Editing a minibinder against a cyanobacterial DUF4258 protein

The binder covers a mixed surface on a DUF4258 domain-containing protein from Cyanophyceae: strands bearing hydrophobic side chains, a neighbouring loop, and an arginine-rich helix.

Target sequence: MNTHKQIQQIAATDELLDQAITLTPIRKPKDLNHLQRRQQQRAISNDMIRVAIAYGQQRSDRHGAIIYTLSDRQLKTSPYAKFTDTLRGLQVICLQDFQNLQILTTYWNFDSKRKARK

The minibinder has 64 residues and meets this surface with a short strand, loops and two helices.

Starting sequence: PLHFYLNYGLSPELIRRWAEFVRDEGDRNIFRVFLEDVEDQPGIWEELSPETRRIVEQTRRRLQ

In silico complex, binder last:
Amino acid sequence: MNTHKQIQQIAATDELLDQAITLTPIRKPKDLNHLQRRQQQRAISNDMIRVAIAYGQQRSDRHGAIIYTLSDRQLKTSPYAKFTDTLRGLQVICLQDFQNLQILTTYWNFDSKRKARK
Amino acid sequence: PLHFYLNYGLSPELIRRWAEFVRDEGDRNIFRVFLEDVEDQPGIWEELSPETRRIVEQTRRRLQ
Repeated sequence: MNTHKQIQQIAATDELLDQAITLTPIRKPKDLNHLQRRQQQRAISNDMIRVAIAYGQQRSDRHGAIIYTLSDRQLKTSPYAKFTDTLRGLQVICLQDFQNLQILTTYWNFDSKRKARK
Repeated sequence: PLHFYLNYGLSPELIRRWAEFVRDEGDRNIFRVFLEDVEDQPGIWEELSPETRRIVEQTRRRLQ
């Protein structure tokens, strides 16, 4: 069983993800799936995004961006501690627009992954 | 429960706000991701405001 599937199985029973985080498509597009393309290119699942939002360190900037970052500290105390090497450095950038939270992109912070390899 | 919306397109306004984040908080990796995401949308670069383009160029010089 690959790592993404193992994470999915844990996420399916994680009440924090179920109660705190809902990912809603804005529309059902045939043509534009910007975030979905990025997730496929970067091998990031929706469950990993939910983990980053639920357990990640949150930081806001003065431009309405909210950044979630998975670090070793957060991961080691979470149900996903076994997957720290896989999940560390995951970042999710959201933009708050009035009452909406929009996920703009998700990616890996390779600096965090390189430091952990030492 | 928080509702997060999956964004299926990048408008010039969203790109400007994202560019400001990258200018203030970004590193080389984040800047690369920003460029990939913007360039993946055909024709979008020509639609960006002069201010957005200036922010991008300022960031490029800082992160050389």

All structures and binding effects here are computed, and none is measured. Each trial edits the running best, and edited positions always belong to the binder.

1. L2→S and D40→W go in together. L2 makes backbone hydrogen bonds with target A20 and T22, while D40, in the second helix, forms salt bridges with target R37 and R38. With both applied, predicted binding is reduced, and the pair is dropped. No reliable pose emerges. Losing an acid beside arginines is a plausible cost, but the edits cannot be judged separately.

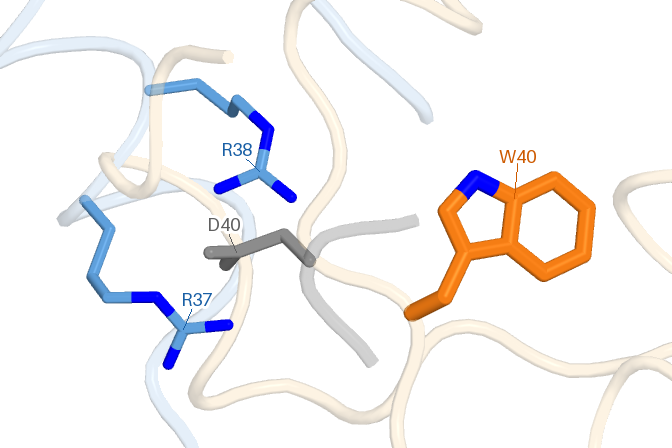
D40→W overlaid on the earlier pose near target R37 and R38, with the old side chain gray, the new one orange and target residues blue. Dashes in these pictures mark polar contacts in a single prediction; the text counts only contacts that most of the models share.

2. W18→R replaces a first-helix ring that rests against target L104 and T105. Should this edit be made, recognition of the target is expected to deteriorate sharply, so W18 stays. The variant cannot be placed with confidence. A flexible, charged side chain probably substitutes poorly for a ring on this largely nonpolar patch.

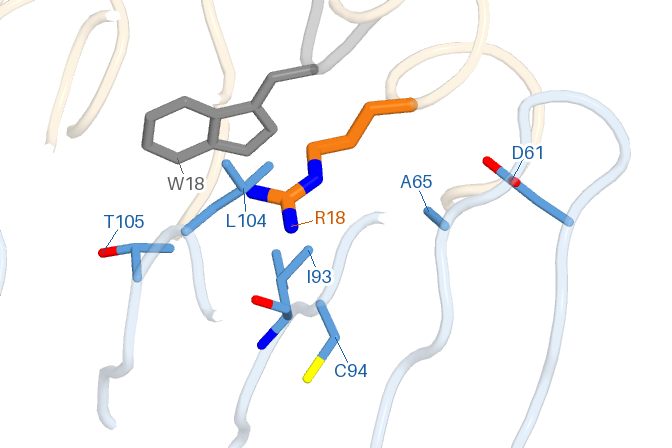
W18→R overlaid on the earlier pose, near target I93, L104 and T105.

3. L6→Q changes a loop residue that touches target L35 and pairs its backbone with target T24. Placed in the running best, it favorably shifts predicted binding and is carried forward. Q6 keeps those contacts and adds a backbone hydrogen bond with target I26, while binder N7 bonds to the backbone of target I103. A polar side chain may help this loop settle against the target.

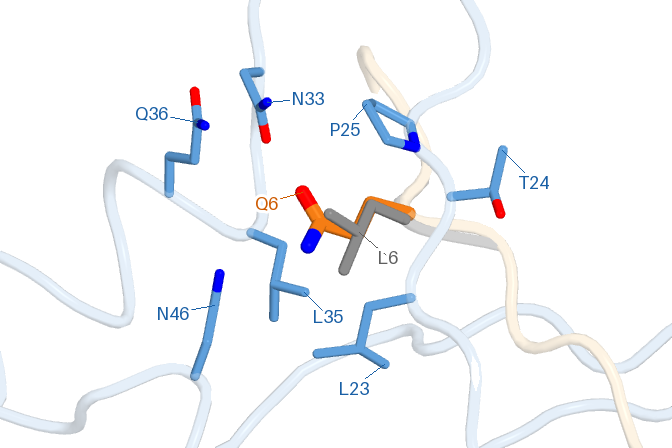
L6→Q beside target T24, N33 and L35.

4. Q6→E puts a charge on the residue that now contacts target T24, I26 and L35. This weakens predicted affinity, and Q6 stays. The binder shifts, E6 only grazes target N33, and binder F4 loses its backbone bonds to target T22 and T24. Glutamate has nearly the shape of glutamine, so the likely trouble is its charge or its side chain's inability to donate a hydrogen bond.

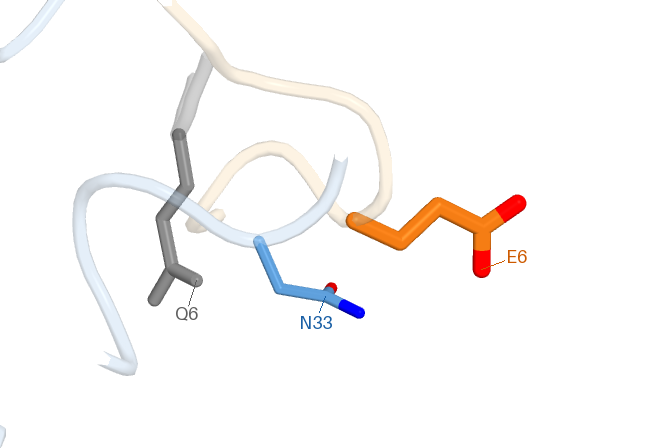
Q6→E near target N33, with the old binder overlaid on the new pose.

5. W18→Y exchanges the ring lying on target L104 and T105 for a smaller one. With it applied, modelled binding is enhanced, and Y18 is kept. Tyrosine holds the same partners, while binder Q6 gains contact with target L23 and a hydrogen bond to target Q39. The smaller ring may let the binder seat better, though its own contacts do not explain the gain.

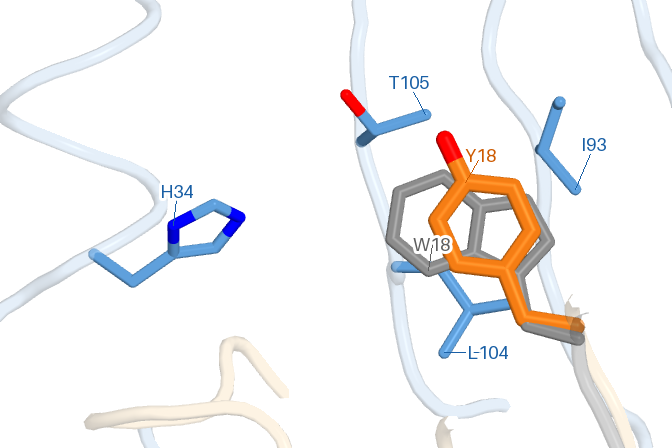
W18→Y against target L104 and T105.

6. D37→A trims a second-helix acid that touches target H34, forms a salt bridge with R42 and hydrogen-bonds to T105. Should it be made, recognition is predicted to deteriorate greatly, so D37 remains. Alanine makes no lasting contact, and binder Y8 and L10 both lose hold of target H34. The aspartate appears to anchor the binder where the target's helix meets its strands.

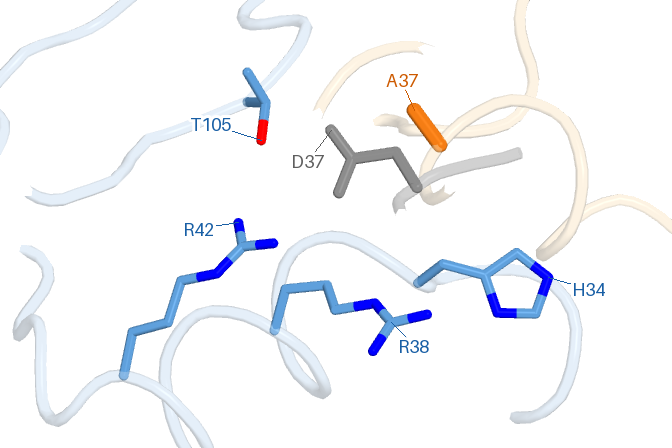
D37→A among target H34, R38, R42 and T105.

7. Q6→F replaces a glutamine whose contacts now include hydrogen bonds to target Q39 and N46. In the running best, it shifts computed binding unfavorably and is discarded. F6 lies against target L23, P25, L35 and I103 and still makes backbone bonds, but the bonds to Q39 and N46 disappear. Hydrophobic contact apparently does not repay the loss of the amide.

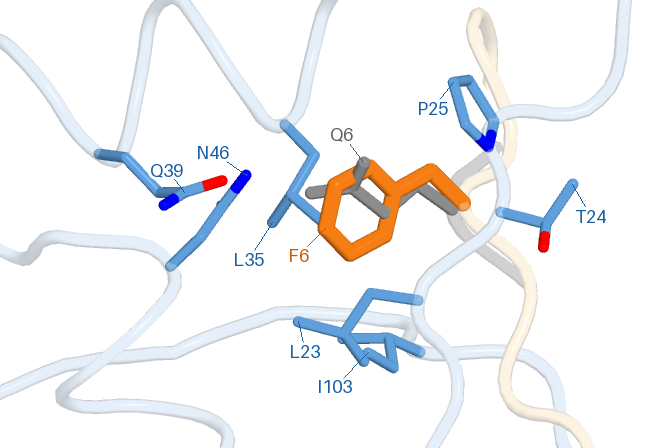
Q6→F among target L23, P25, L35, Q39 and N46.

8. F4→V and Y18→I swap rings for branched aliphatic side chains. F4, on the binder's strand, nestles against target Q19, I53, Y68, C94 and L101, and Y18 covers target L104 and T105. Together they greatly weaken predicted affinity, and neither is kept. There is no dependable pose. Both smaller residues could leave gaps, but either edit might account for most of the loss.

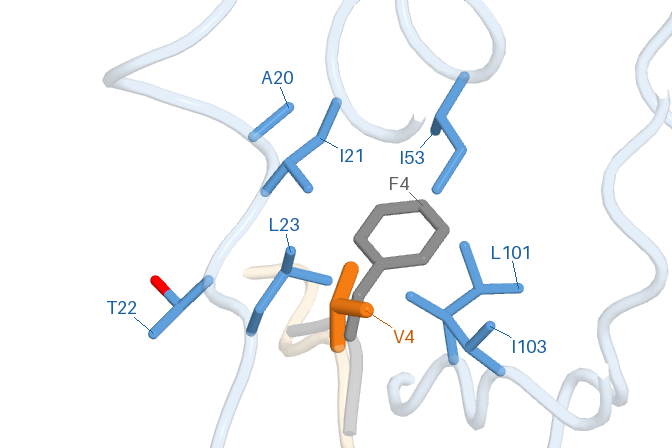
F4→V near target I21, I53, L101 and I103.

9. Y8→D alters a loop residue that leans on target L23 and P25 and makes backbone bonds with target N33 and H34. With it applied, predicted binding is roughly maintained, and the running best keeps Y8. D8 retains only the backbone bond to target H34, which suggests that the ring contributes little.

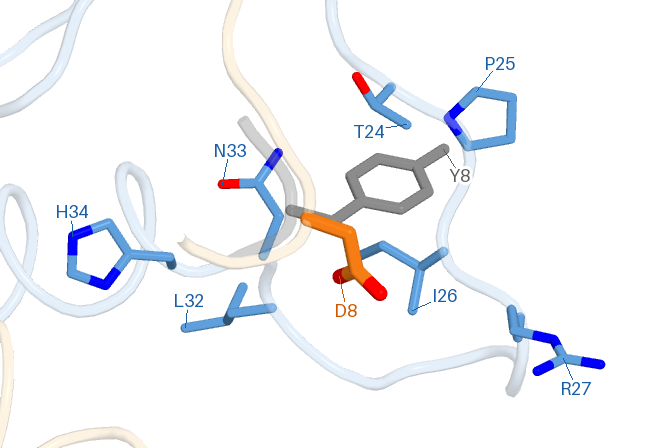
Y8→D near target P25, R27, N33 and H34.

10. D37→E lengthens the acid that engages target H34, R42 and T105. Should this be made, modelled recognition deteriorates severely, and D37 again stays. No trustworthy pose is found. Since both alanine and glutamate fare badly, the site seems to need a carboxylate at the reach of aspartate.

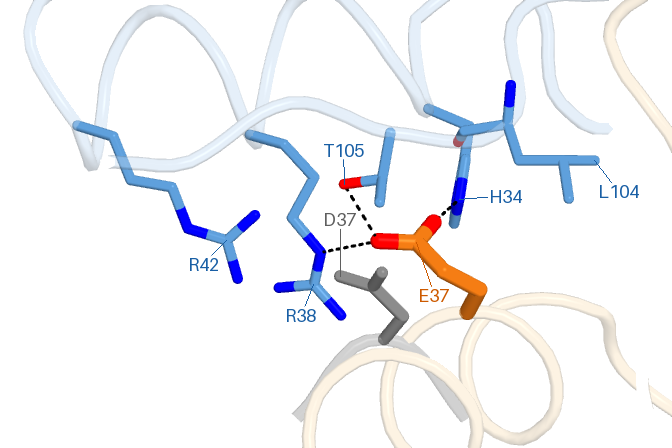
D37→E among target H34, R38, R42 and T105.

11. D40→E lengthens the acid paired with target R37 and R38. Placed in the running best, it leaves predicted binding about where it was and is not adopted. E40 preserves the salt bridges, probably because the flexible arginines can accommodate an extra methylene. The same substitution can thus have very different effects just one helical turn apart.

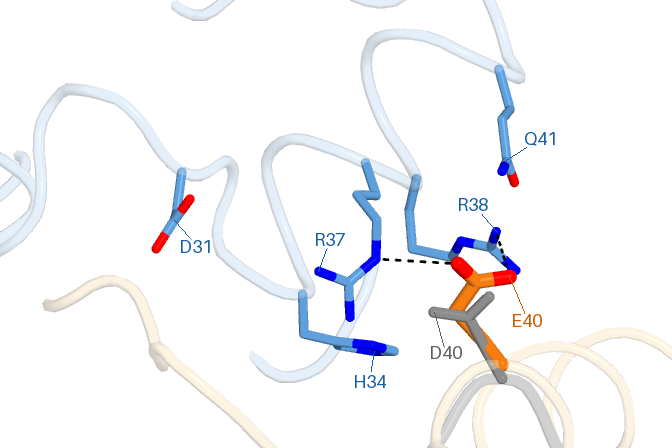
D40→E beside target R37 and R38.

12. G9→E adds a side chain where the binder's loop only brushes target I26, D31 and H34. This improves predicted affinity, and E9 joins the running best. It forms a salt bridge with target R37, which plausibly outweighs the contacts that binder F21 and E25 lose around target R59 and D61.

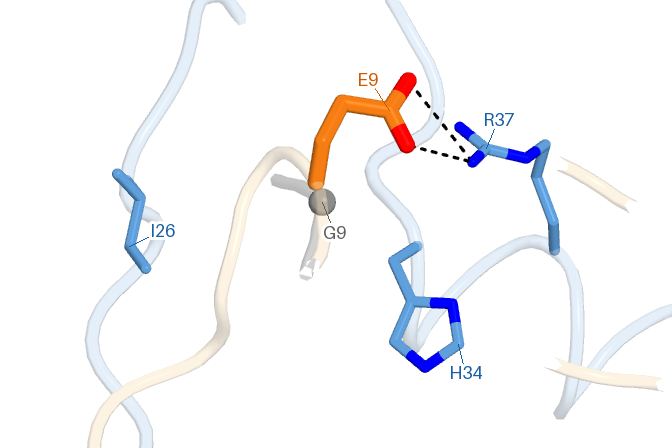
G9→E near target I26, H34 and R37.

13. R17→F replaces a first-helix arginine that lies along target L95 and hydrogen-bonds to the backbone of target Q96. With it applied, binding is expected to be much reduced, so R17 is retained. The pose becomes uncertain. Arginine offers both an aliphatic stem and a charged, hydrogen-bonding tip, and phenylalanine can presumably stand in only for the stem.

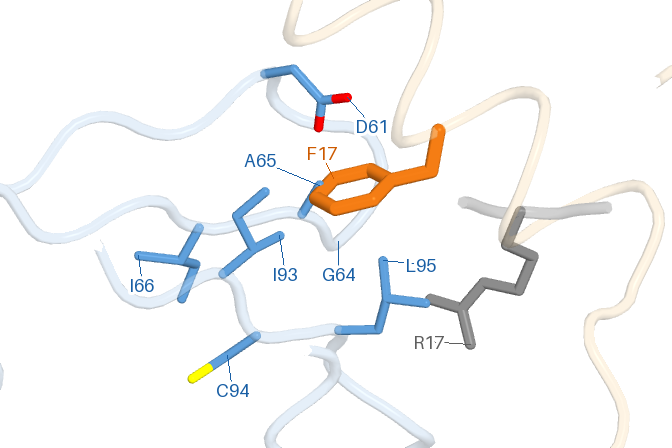
R17→F overlaid on the earlier pose, near target D61, A65 and L95.

14. Y18→D puts a short acid in place of the ring on target L104 and T105. Should it be made, computed recognition falls steeply, and Y18 stays. No convincing pose is available to inspect. With arginine also faring poorly here, the likely lesson is that this patch prefers a ring to a charge of either sign.

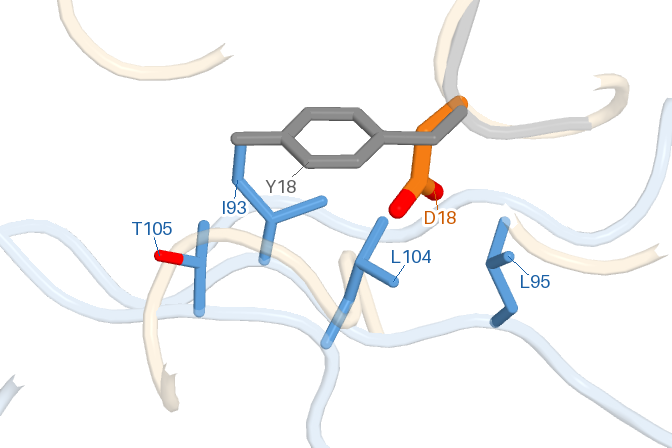
Y18→D overlaid on the earlier pose, near target I93, L95, L104 and T105.

15. Q6→I changes a residue that currently hydrogen-bonds to target N33 and touches target L35. In the running best, it shifts predicted binding unfavorably and is set aside. I6 keeps the L35 contact and makes backbone bonds with target T24 and I26, but loses the bond to N33. Glutamine has now outperformed leucine, glutamate, phenylalanine and isoleucine, which points to a preference for a neutral polar side chain.

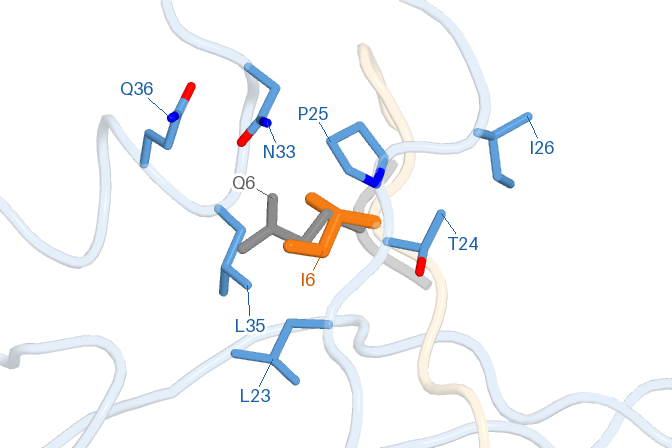
Q6→I beside target T24, I26, N33 and L35.

16. Y8→D and E20→L go in together. Y8 now rests on target R27 and N33 and bonds to the backbone of target H34, while E20, in the first helix, has no stable target partner. The pair improves predicted affinity, and both are kept. D8 holds the backbone bond and gains a salt bridge with target R27, whereas L20 makes no lasting contact. The bridge is a tempting explanation, but Y8→D alone was about neutral in an earlier background, so neither edit can take the credit.

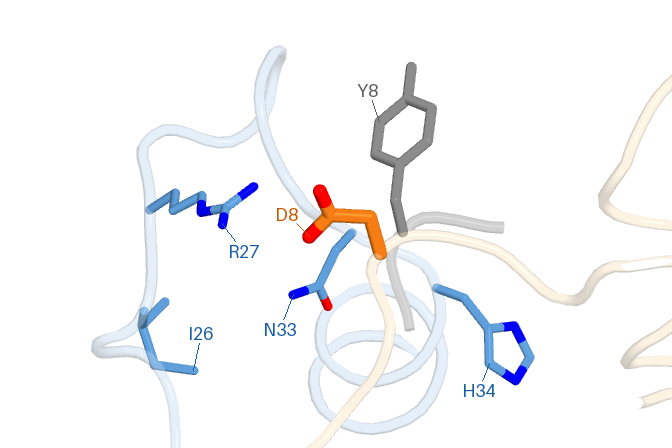
Y8→D beside target R27, N33 and H34.

The overall best design comes from trial 16 and carries L6→Q, Y8→D, G9→E, W18→Y and E20→L. It is predicted to bind far better than the start, with a confidently modelled interface.

Final sequence: PLHFYQNDELSPELIRRYALFVRDEGDRNIFRVFLEDVEDQPGIWEELSPETRRIVEQTRRRLQ

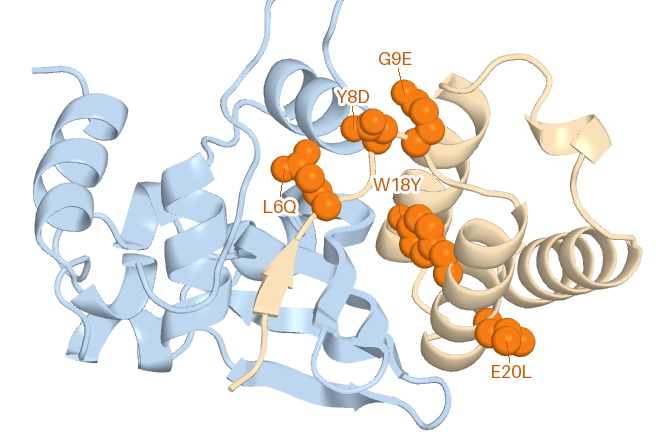
The whole final complex, with the target pale blue, the binder pale orange and side chains that differ from the start as orange spheres.

For this target, the predictions favor aromatic side chains against the strands. Binder F4 sits among target I53, Y68, C94 and L101, and binder Y5 and F21 add coverage, though none of these is tested alone. Binder position 18 does best with tyrosine among the residues tried. Polar groups matter too, with glutamine favored at binder position 6 and arginine at 17.

Facing the target's arginines, the predictions favor acids: specifically aspartate at binder position 37, either acid at 40, and glutamate at 9, with aspartate at 8 at least tolerated. They argue against a charge at 18, a hydrophobic or acidic residue at 6, phenylalanine at 17, shrinking the rings at 4 and 18 together, and trimming or lengthening D37.